# Replacements in a minibinder against Blr1262

The target is the Blr1262 protein of Bradyrhizobium diazoefficiens.

Target sequence: MKSLGASLSAENARARILRMTGRLVEARAAYRAAAQAHMDEPAVVHSLAGAAEILRDMNRYEEALAEYTELTETYPLEGTIWCGRASVLMDLGRFDEAISTFRISETHGSALIPKNGTATAYKRRGEFTKALKLFNEVAKEFPNDPVALCGRAEIYRDQGNFEAALDDYRRARDRSPFNPTPIIGVVETLKELRRFYDFCAQRRARYRIRTFGCRSEGFSNDRRAPFS

Starting binder sequence: MKEEEDKLIDFIVEFLEEFPELKDYFFNDNYDKAAEFLIEKFGIEVFKEVVEDYGDFIYKYYPNYYENYLLGLLAGFAYYVKYYKK

Co-folded model of the target and the binder:
């Protein structure tokens, strides 16, 4: 399956590419083979986590949780493993456990991913005030990372605050011009904002006395075009 | 198809092994730092050429590589380095 003697990082990179391109069975086999060949290396934890992530991709969440639980027992100081476990708990809808697990991750590394994860858990439970508070804290603490801005924008968009959402997505796009998430957010928000504007214009036309200065016929073909 | 894709994977892995910083960005899915590194290393004009010209090539033959833009970018650069920079 793989070159004997290849470095652990090369084998992990290959397995990750297989995963990213949808070759999931091969990817999991590659991660497990890399771990087996390199069990004495500290970085083997990344191969084992990669294998567990493939189970998530296959929607085998209880199996992924079992593997991450074992990993957190074996590698309790690896914050990324705690984040992996918390993410599977999120997949399972076990949000209180996910939040507790993200808090453990914070004690073993950067707070960025676990705070964004916690805010997302609050958002998915409908606790938007708590989610916004945390996303605001992350945006202040990590101003070059657009994830908190996109998280906040998603809440605003779901609440119908399309202008606030658009502002946050544009700020995220400006800070991360090669990241597709803010760009997609801008496009989707503009579509929703245009539908809202068209609805409002229709209502104004109904309530106004006889204006016949119609416009814009044909006219916004650009509205249908992909946003570049 | 699968054999040619495996060669592309080999090119990407070789490219990542040449640049340890880029390998870090790949494993952390850090688009912005990877792009900044590539622009600094190769210049903005090469970066644009890879994105525009080799992106079209990779998209034509390996469209699933563009479901993750960082992977698509790395595939384009790996291909560029393999056939045109060397």
């Amino acid at each position: 399956m793989k070159s004997l003697g290849a470095s652990l990082s090369a084998e992990n990179a290959r397995a990750r590419i297989l995963r990213m391109t949808g070759r999931l069975v091969e990817a999991r086999a590659a991660y497990r083979a890399a771990a087996q060949a390199h069990m004495d290396e500290p970085a083997v934890v990344h191969s084992l986590a990669g294998a567990a992530e493939i189970l998530r991709d296959m929607n085998r969440y209880e199996e992924a949780l079992a593997e991450y639980t074992e990993l957190t027992e074996t590698y309790p100081l690896e914050g990324t493993i705690w984040c992996g476990r918390a993410s599977v708990l999120m997949d399972l809808g076990r949000f209180d456990e996910a939040i507790s697990t993200f808090r453990i991750s914070e004690t073993h590394g950067s707070a960025l991913i676990p705070k964004n994860g916690t805010a997302t858990a609050y958002k998915r439970r409908g606790e938007f005030t708590k989610a916004l508070k945390l996303f605001n804290e992350v945006a202040k603490e990590f101003p070059n990372d657009p994830v908190a801005l996109c998280g906040r924008a998603e809440i605003y968009r779901d609440q119908g605050n399309f202008e606030a959402a658009l502002d946050d997505y544009r700020r995220a796009r400006d800070r991360s011009p090669f990241n597709p998430t803010p760009i997609i957010g801008v496009v989707e928000t503009l579509k929703e904002l245009r539908r809202f504007y068209d609805f409002c214009a229709q209502r104004r036309a109904r309530y106004r006395i006889r204006t016949f200065g119609c416009r814009s016929e044909g006219f916004s073909n650009d509205r249908r075009a992909p946003f570049s | 198809m699968k054999e040619e894709e495996d060669k592309l994977i080999d090119f990407i892995v070789e490219f990542l092994e040449e640049f340890p910083e880029l390998k870090d960005y790949f494993f952390n899915d850090n688009y912005d730092k990877a792009a900044e590194f590539l622009i600094e290393k190769f210049g903005i004009e090469v970066f644009k050429e890879v994105v525009e010209d080799y992106g079209d090539f990779i998209y034509k033959y390996y469209p699933n590589y563009y479901e993750n833009y960082l992977l698509g970018l790395l595939a384009g650069f790996a291909y560029y380095v393999k056939y045109y920079k060397k």

All structures and binding effects described here were predicted by computation, and none was measured.

## K2→A and E5→K

In the binder's first helix, K2 formed a salt bridge with target E26 and lay against the like-charged target R23, while E5 paired with that arginine. Predicted binding was greatly reduced. The pose shifted, A2 made no lasting contact, and K5 only grazed R23. Removing one charge and reversing the other probably loosened this end of the helix.

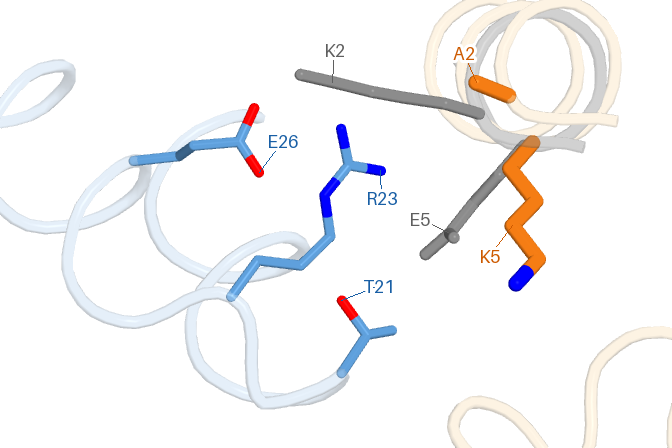
K2→A and E5→K near target T21, R23 and E26, with old side chains in gray, new ones in orange and target residues in blue. In every panel, a dashed line is a polar contact in that particular model; the description keeps to bonds found in a majority of the models.

## F26→L and L71→A

Binder F26, in helix 2, rested on target A13, R16, I17 and M20, and binder L71, in helix 6, shared I17 and M20. This pair sharply reduced predicted binding. The binder could not be placed reliably, perhaps because the smaller side chains left a largely hydrophobic patch poorly covered.

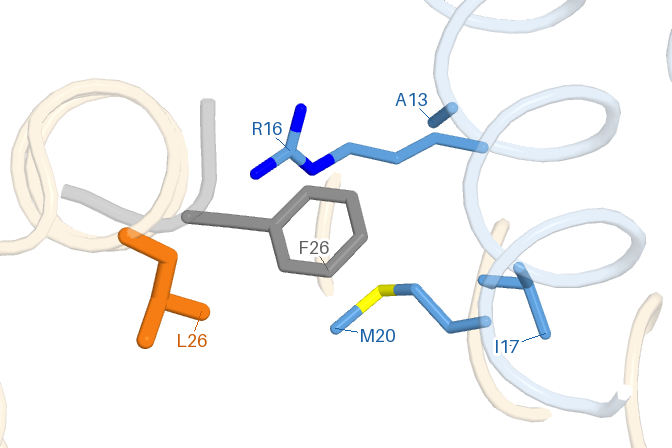
F26→L overlaid on the earlier pose, with target A13, R16, I17 and M20.

## E5→K and L71→V

These replacements altered the binder's E5 salt bridge to target R23 and its L71 contact with target I17 and M20. Again, predicted binding was much reduced. K5 hardly reached R23, and V71 kept only M20. Binder K2, N64 and Y65 also lost interactions, suggesting that charge repulsion or valine's shorter reach unsettled the wider interface.

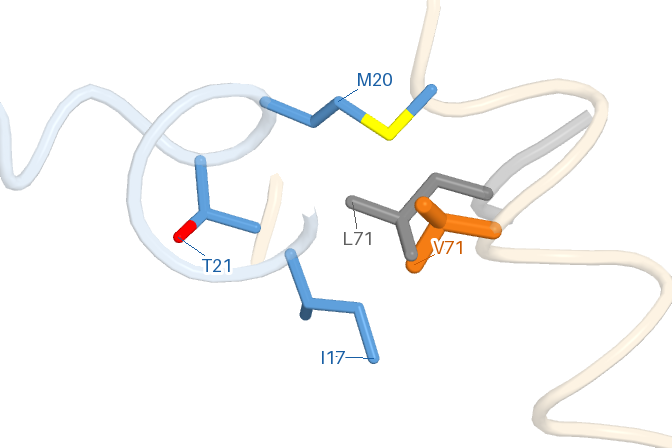
L71→V beside target I17, M20 and T21.

## E17→K and F27→L

Binder E17, in helix 1, hydrogen-bonded to target S9 and touched A10; binder F27, in helix 2, covered target N12, A13 and R16. The candidate showed a large reduction in predicted binding and had no dependable pose. Losing either the hydrogen bond or the broad aromatic face could have been responsible.

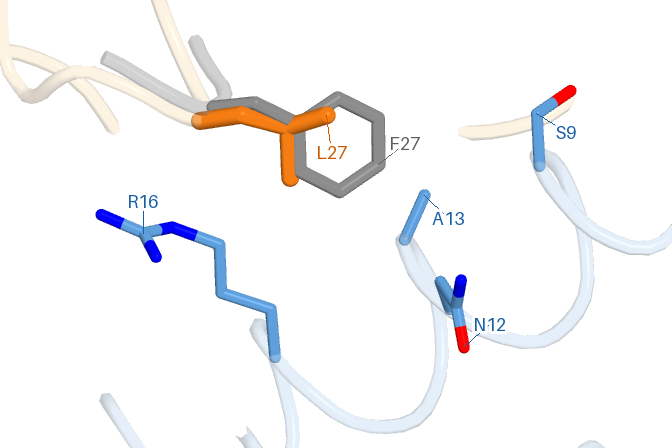
F27→L overlaid on the earlier pose, with target S9, N12, A13 and R16.

## E5→M and D10→E

Binder E5 and D10 formed salt bridges from helix 1 to target R23 and R14, respectively. Predicted binding was strongly reduced, and the arrangement of the complex became uncertain. Methionine cannot form a salt bridge, and glutamate, although still acidic, may have carried its charge too far for R14.

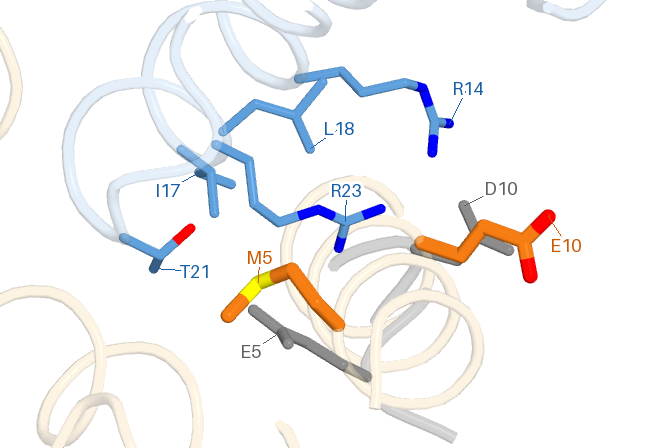
E5→M and D10→E overlaid on the earlier pose, with target R14, I17, L18, T21 and R23.

## N64→Q and L71→Y

From helix 5, binder N64 touched target T21 and hydrogen-bonded to its backbone, while L71 met target I17 and M20. A steep reduction in predicted binding followed, with no trustworthy pose. The longer amide may have missed the backbone, or tyrosine may have crowded a site that fitted leucine.

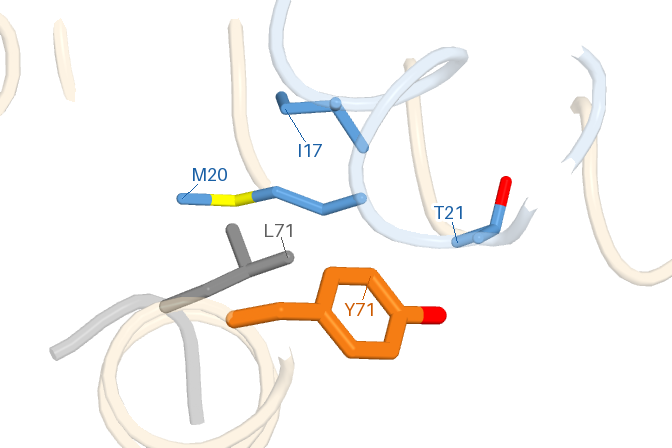
L71→Y beside target I17, M20 and T21.

## Y31→T and L71→F

Binder Y31, in helix 3, leaned on F178 in a target loop, and L71 lay against target I17 and M20. Here too predicted binding was greatly reduced, and the binder's position was unresolved. Neither smaller nor aromatic residues had worked at position 71, hinting at a need for leucine's shape, although each had come with a second replacement.

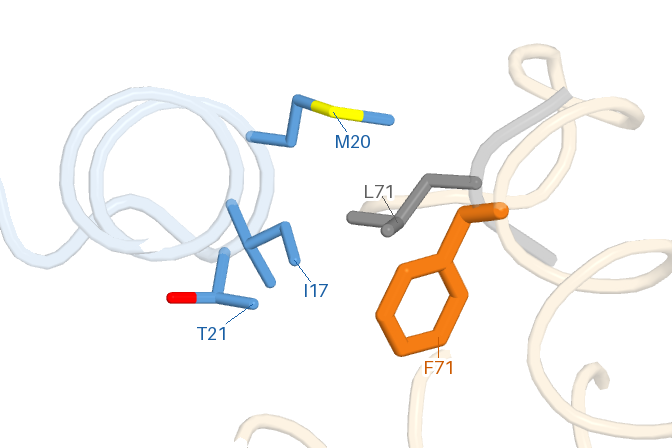
L71→F beside target I17, M20 and T21.

## A35→V and Y65→F

Binder A35, in helix 3, had no regular contact with the target, whereas Y65, in helix 5, touched target I17 and T21. Predicted binding was improved, and this candidate replaced the starting design as the running best.

V35 now reached target F178, F65 retained T21 but not I17, and binder D29 gained a salt bridge to target R16. Valine's extra methyl groups plausibly supplied useful hydrophobic contact, and the tyrosine hydroxyl appeared dispensable. Neither replacement was tested alone, so the gain belonged to the pair.

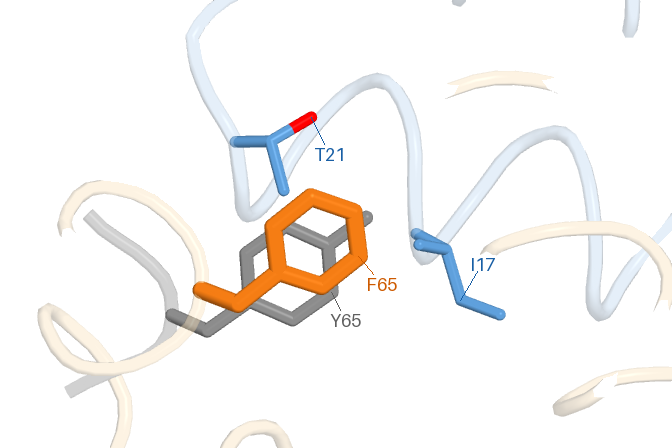
Y65→F beside target I17 and T21.

## I9→F and L71→Y

Binder I9, in helix 1, nestled against target R14, I17 and L18, sharing I17 with binder L71. Relative to the new running best, predicted binding was severely reduced. No convincing pose emerged, possibly because the rings were too bulky for the space around target I17.

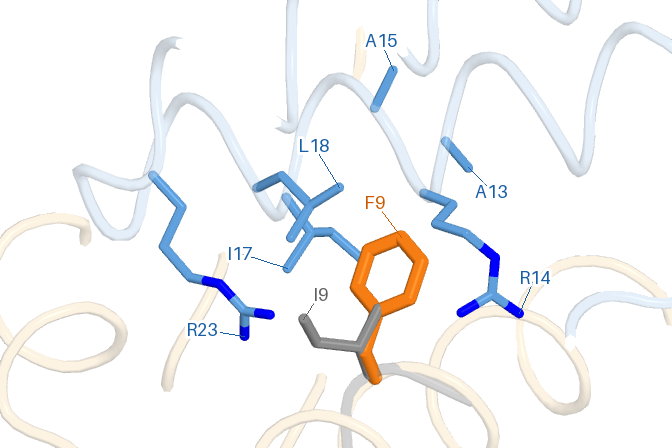
I9→F overlaid on the earlier pose, with target A13, R14, A15, I17, L18 and R23.

## Y31→I and N64→E

In the running best, binder Y31 spanned target F178, N179 and P180, and N64 touched target T21. Together the replacements reduced predicted binding by a wide margin, leaving the pose in doubt. A negative charge may have been unwelcome beside T21, where glutamate could not donate a hydrogen bond to the backbone, but this candidate did not separate the two effects.

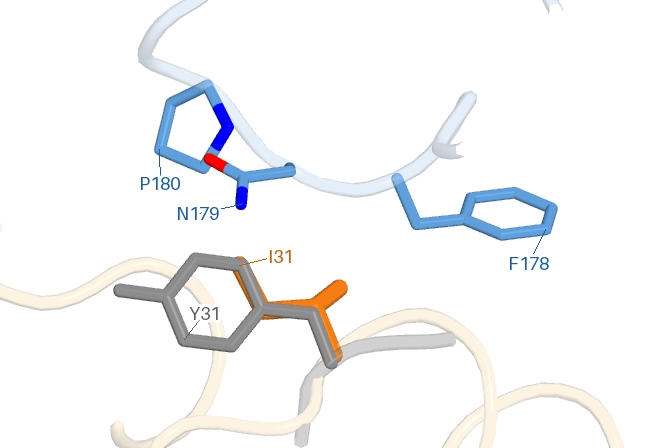
Y31→I overlaid on the earlier pose, with target F178, N179 and P180.

## K2→W and D32→E

Binder K2 paired with target E26 and touched R23. Binder D32, in helix 3, sat against target S176 and F178, hydrogen-bonding to the latter's backbone. Predicted binding was reduced. W2 lay on R23 without the salt bridge, and E32 merely brushed target R175, S176 and P177. The loop probably suited aspartate's shorter reach, though the lost lysine charge may also have mattered.

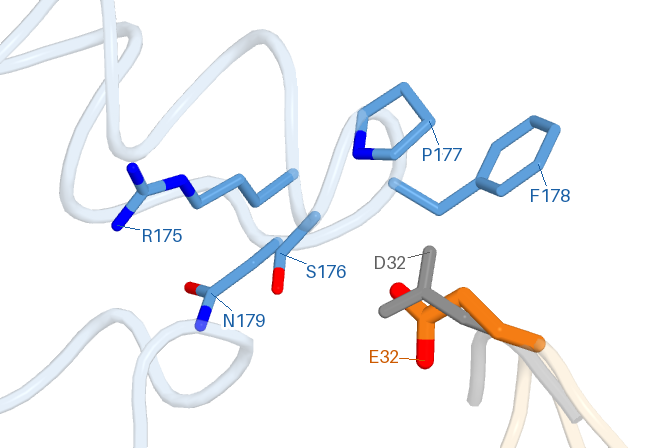
D32→E beside target R175, S176, P177, F178 and N179.

## I9→Y and E17→W

Both positions lay in binder helix 1, where I9 met target R14, I17 and L18, and E17 touched target A10. The result was greatly reduced predicted binding and no reliable placement. As with phenylalanine, a ring at position 9 may have been too large, and tryptophan added further bulk.

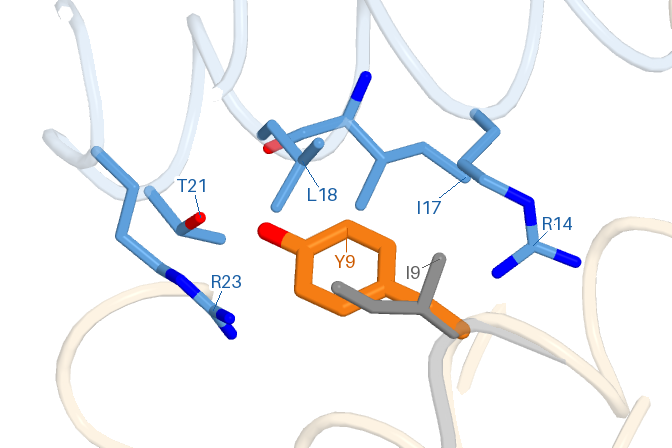
I9→Y overlaid on the earlier pose, with target R14, I17, L18, T21 and R23.

## D6→Q and V35→F

Binder D6, in helix 1, formed a salt bridge with target R23, and V35 touched target F178. Predicted binding was heavily reduced, with no well-defined complex. Glutamine removed the charge, while phenylalanine may have overfilled a gap that accommodated alanine or valine.

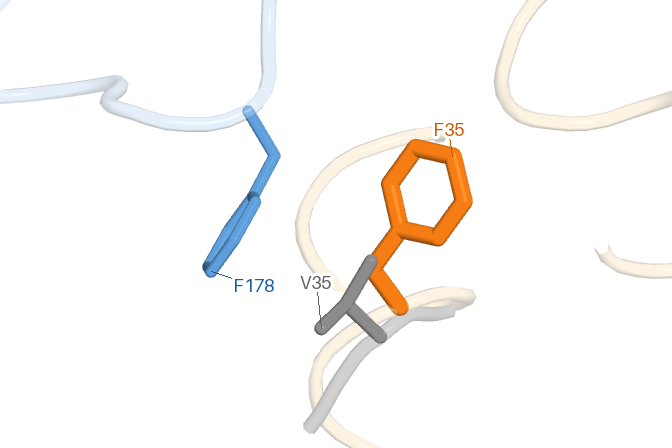
V35→F overlaid on the earlier pose, with target F178.

## D29→L and F65→H

From a binder loop, D29 paired with target R16, while F65 rested against target T21. This candidate reduced predicted binding. L29 scarcely met R16, H65 had no persistent contact, and binder N68 lost target M20, although binder F27 gained a backbone hydrogen bond to R16. Histidine may have been too small or polar for a place that accepted tyrosine and phenylalanine, and the lost salt bridge could have contributed.

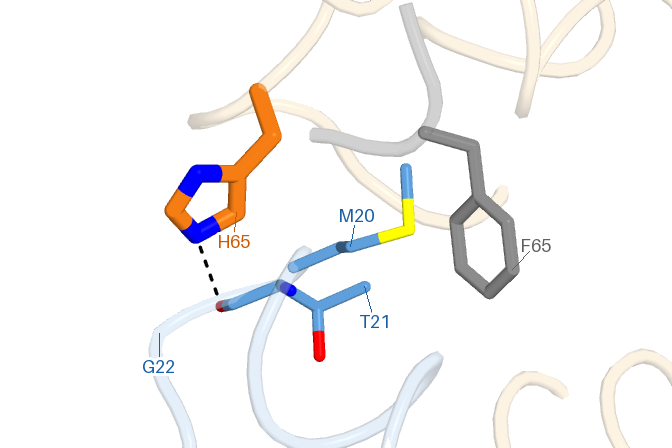
F65→H with the old binder overlaid on the new pose, beside target M20, T21 and G22.

## D6→S and D10→E

These binder aspartates formed salt bridges with target R23 and R14, respectively. Replacing them reduced predicted binding sharply, and no credible pose was found. Serine gave up a charge, and glutamate at position 10 again appeared in a poor candidate, consistent with both charge and reach mattering along helix 1.

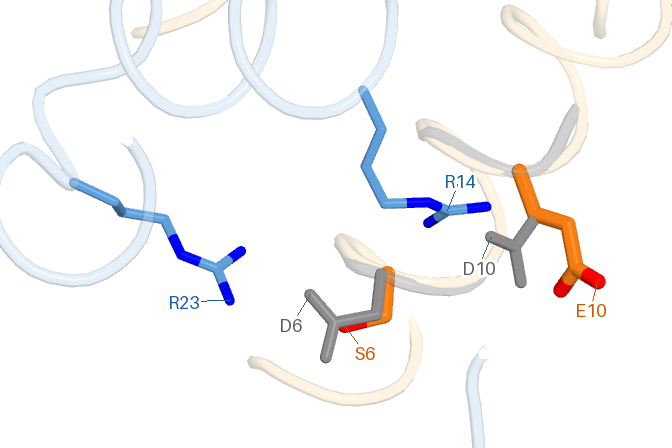
D6→S and D10→E overlaid on the earlier pose, with target R14 and R23.

## Y31→I and V46→K

Binder Y31 covered target F178, N179 and P180, while V46, in helix 4, made no sustained target contact. The pair improved predicted binding and was carried forward as the running best.

I31 kept F178 and N179, and K46 remained out of contact. Binder F27 gained target S9, while the D29 salt bridge to target R16 disappeared. These contacts did not clearly explain the gain. Because isoleucine was accommodated here, N64→E became the likelier cause of the earlier loss with Y31→I.

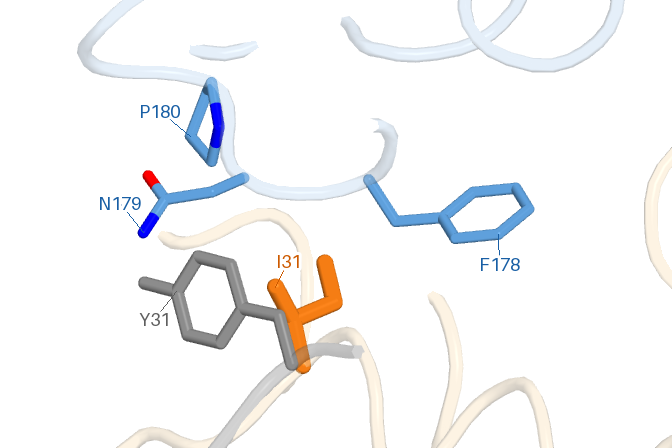
Y31→I beside target F178, N179 and P180.

## D10→N and F26→Y

Binder D10 paired with target R14, and F26 covered target A13, R16, I17 and M20. Predicted binding was greatly reduced. N10 hydrogen-bonded to R14 in place of the salt bridge, and Y26 hydrogen-bonded to R16 but lost A13. Binder V13, N64 and L71 also lost contacts with target A13, T21 and M20, respectively. The new hydrogen bonds apparently could not make up for the missing charge and looser packing.

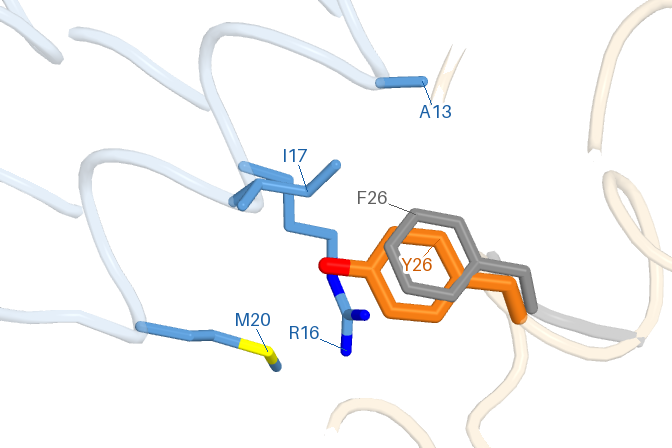
F26→Y beside target A13, R16, I17 and M20.

## N30→D and Y59→K

Neither binder N30, in a loop, nor Y59, in helix 4, consistently touched the target. Predicted binding was essentially unchanged, and the running best was retained. The new residues also stayed out of contact, which probably explained their tolerance, even though binder I31 lost target N179 and N64 lost its hydrogen bond to target T21.

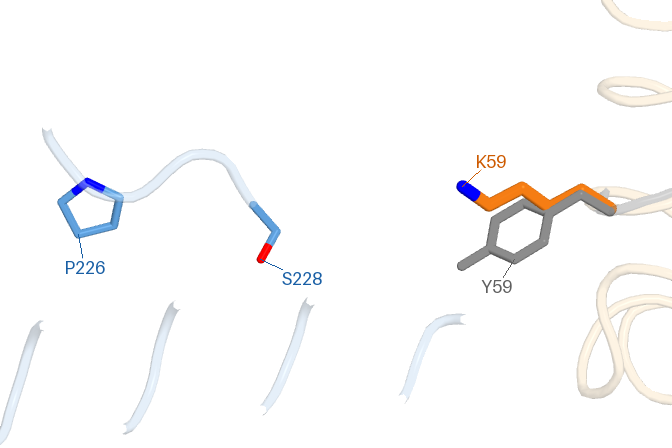
Y59→K with target P226 and S228.

## The overall best design

The best design combined A35→V, Y65→F, Y31→I and V46→K. Its predicted binding was greatly improved over the start, and its interface was modelled with confidence.

Final binder sequence: MKEEEDKLIDFIVEFLEEFPELKDYFFNDNIDKAVEFLIEKFGIEKFKEVVEDYGDFIYKYYPNFYENYLLGLLAGFAYYVKYYKK

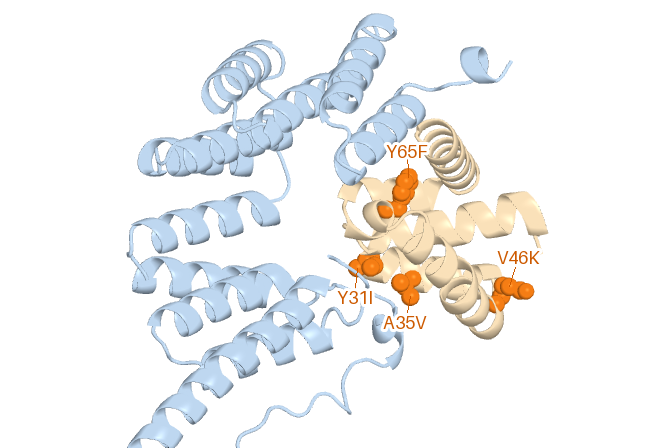
The final complex, with the target in pale blue, the binder in pale orange and side chains that differ from the start as orange spheres.

## What this target wants from a binder

The predictions favor close-fitting nonpolar side chains along the target helix bearing A13, I17 and M20: binder I9, I12, V13, F26, F27 and L71. Around them, they favor binder E5 and D6 opposite target R23, D10 opposite target R14, and K2 opposite target E26. Target T21 is best met by binder N64's neutral amide and F65's ring. At the target's F178 loop, the preferred combination is compact hydrophobic I31 and V35 with the short, hydrogen-bonding D32.

The predictions argue against removing or reversing the helix 1 charges, lengthening D10 or D32, putting rings at binder positions 9, 35 or 71, and shrinking F26, F27 or L71. Noncontacting positions such as 30, 46 and 59 appear more permissive. Since every candidate carried two replacements, each single-position preference remains an inference.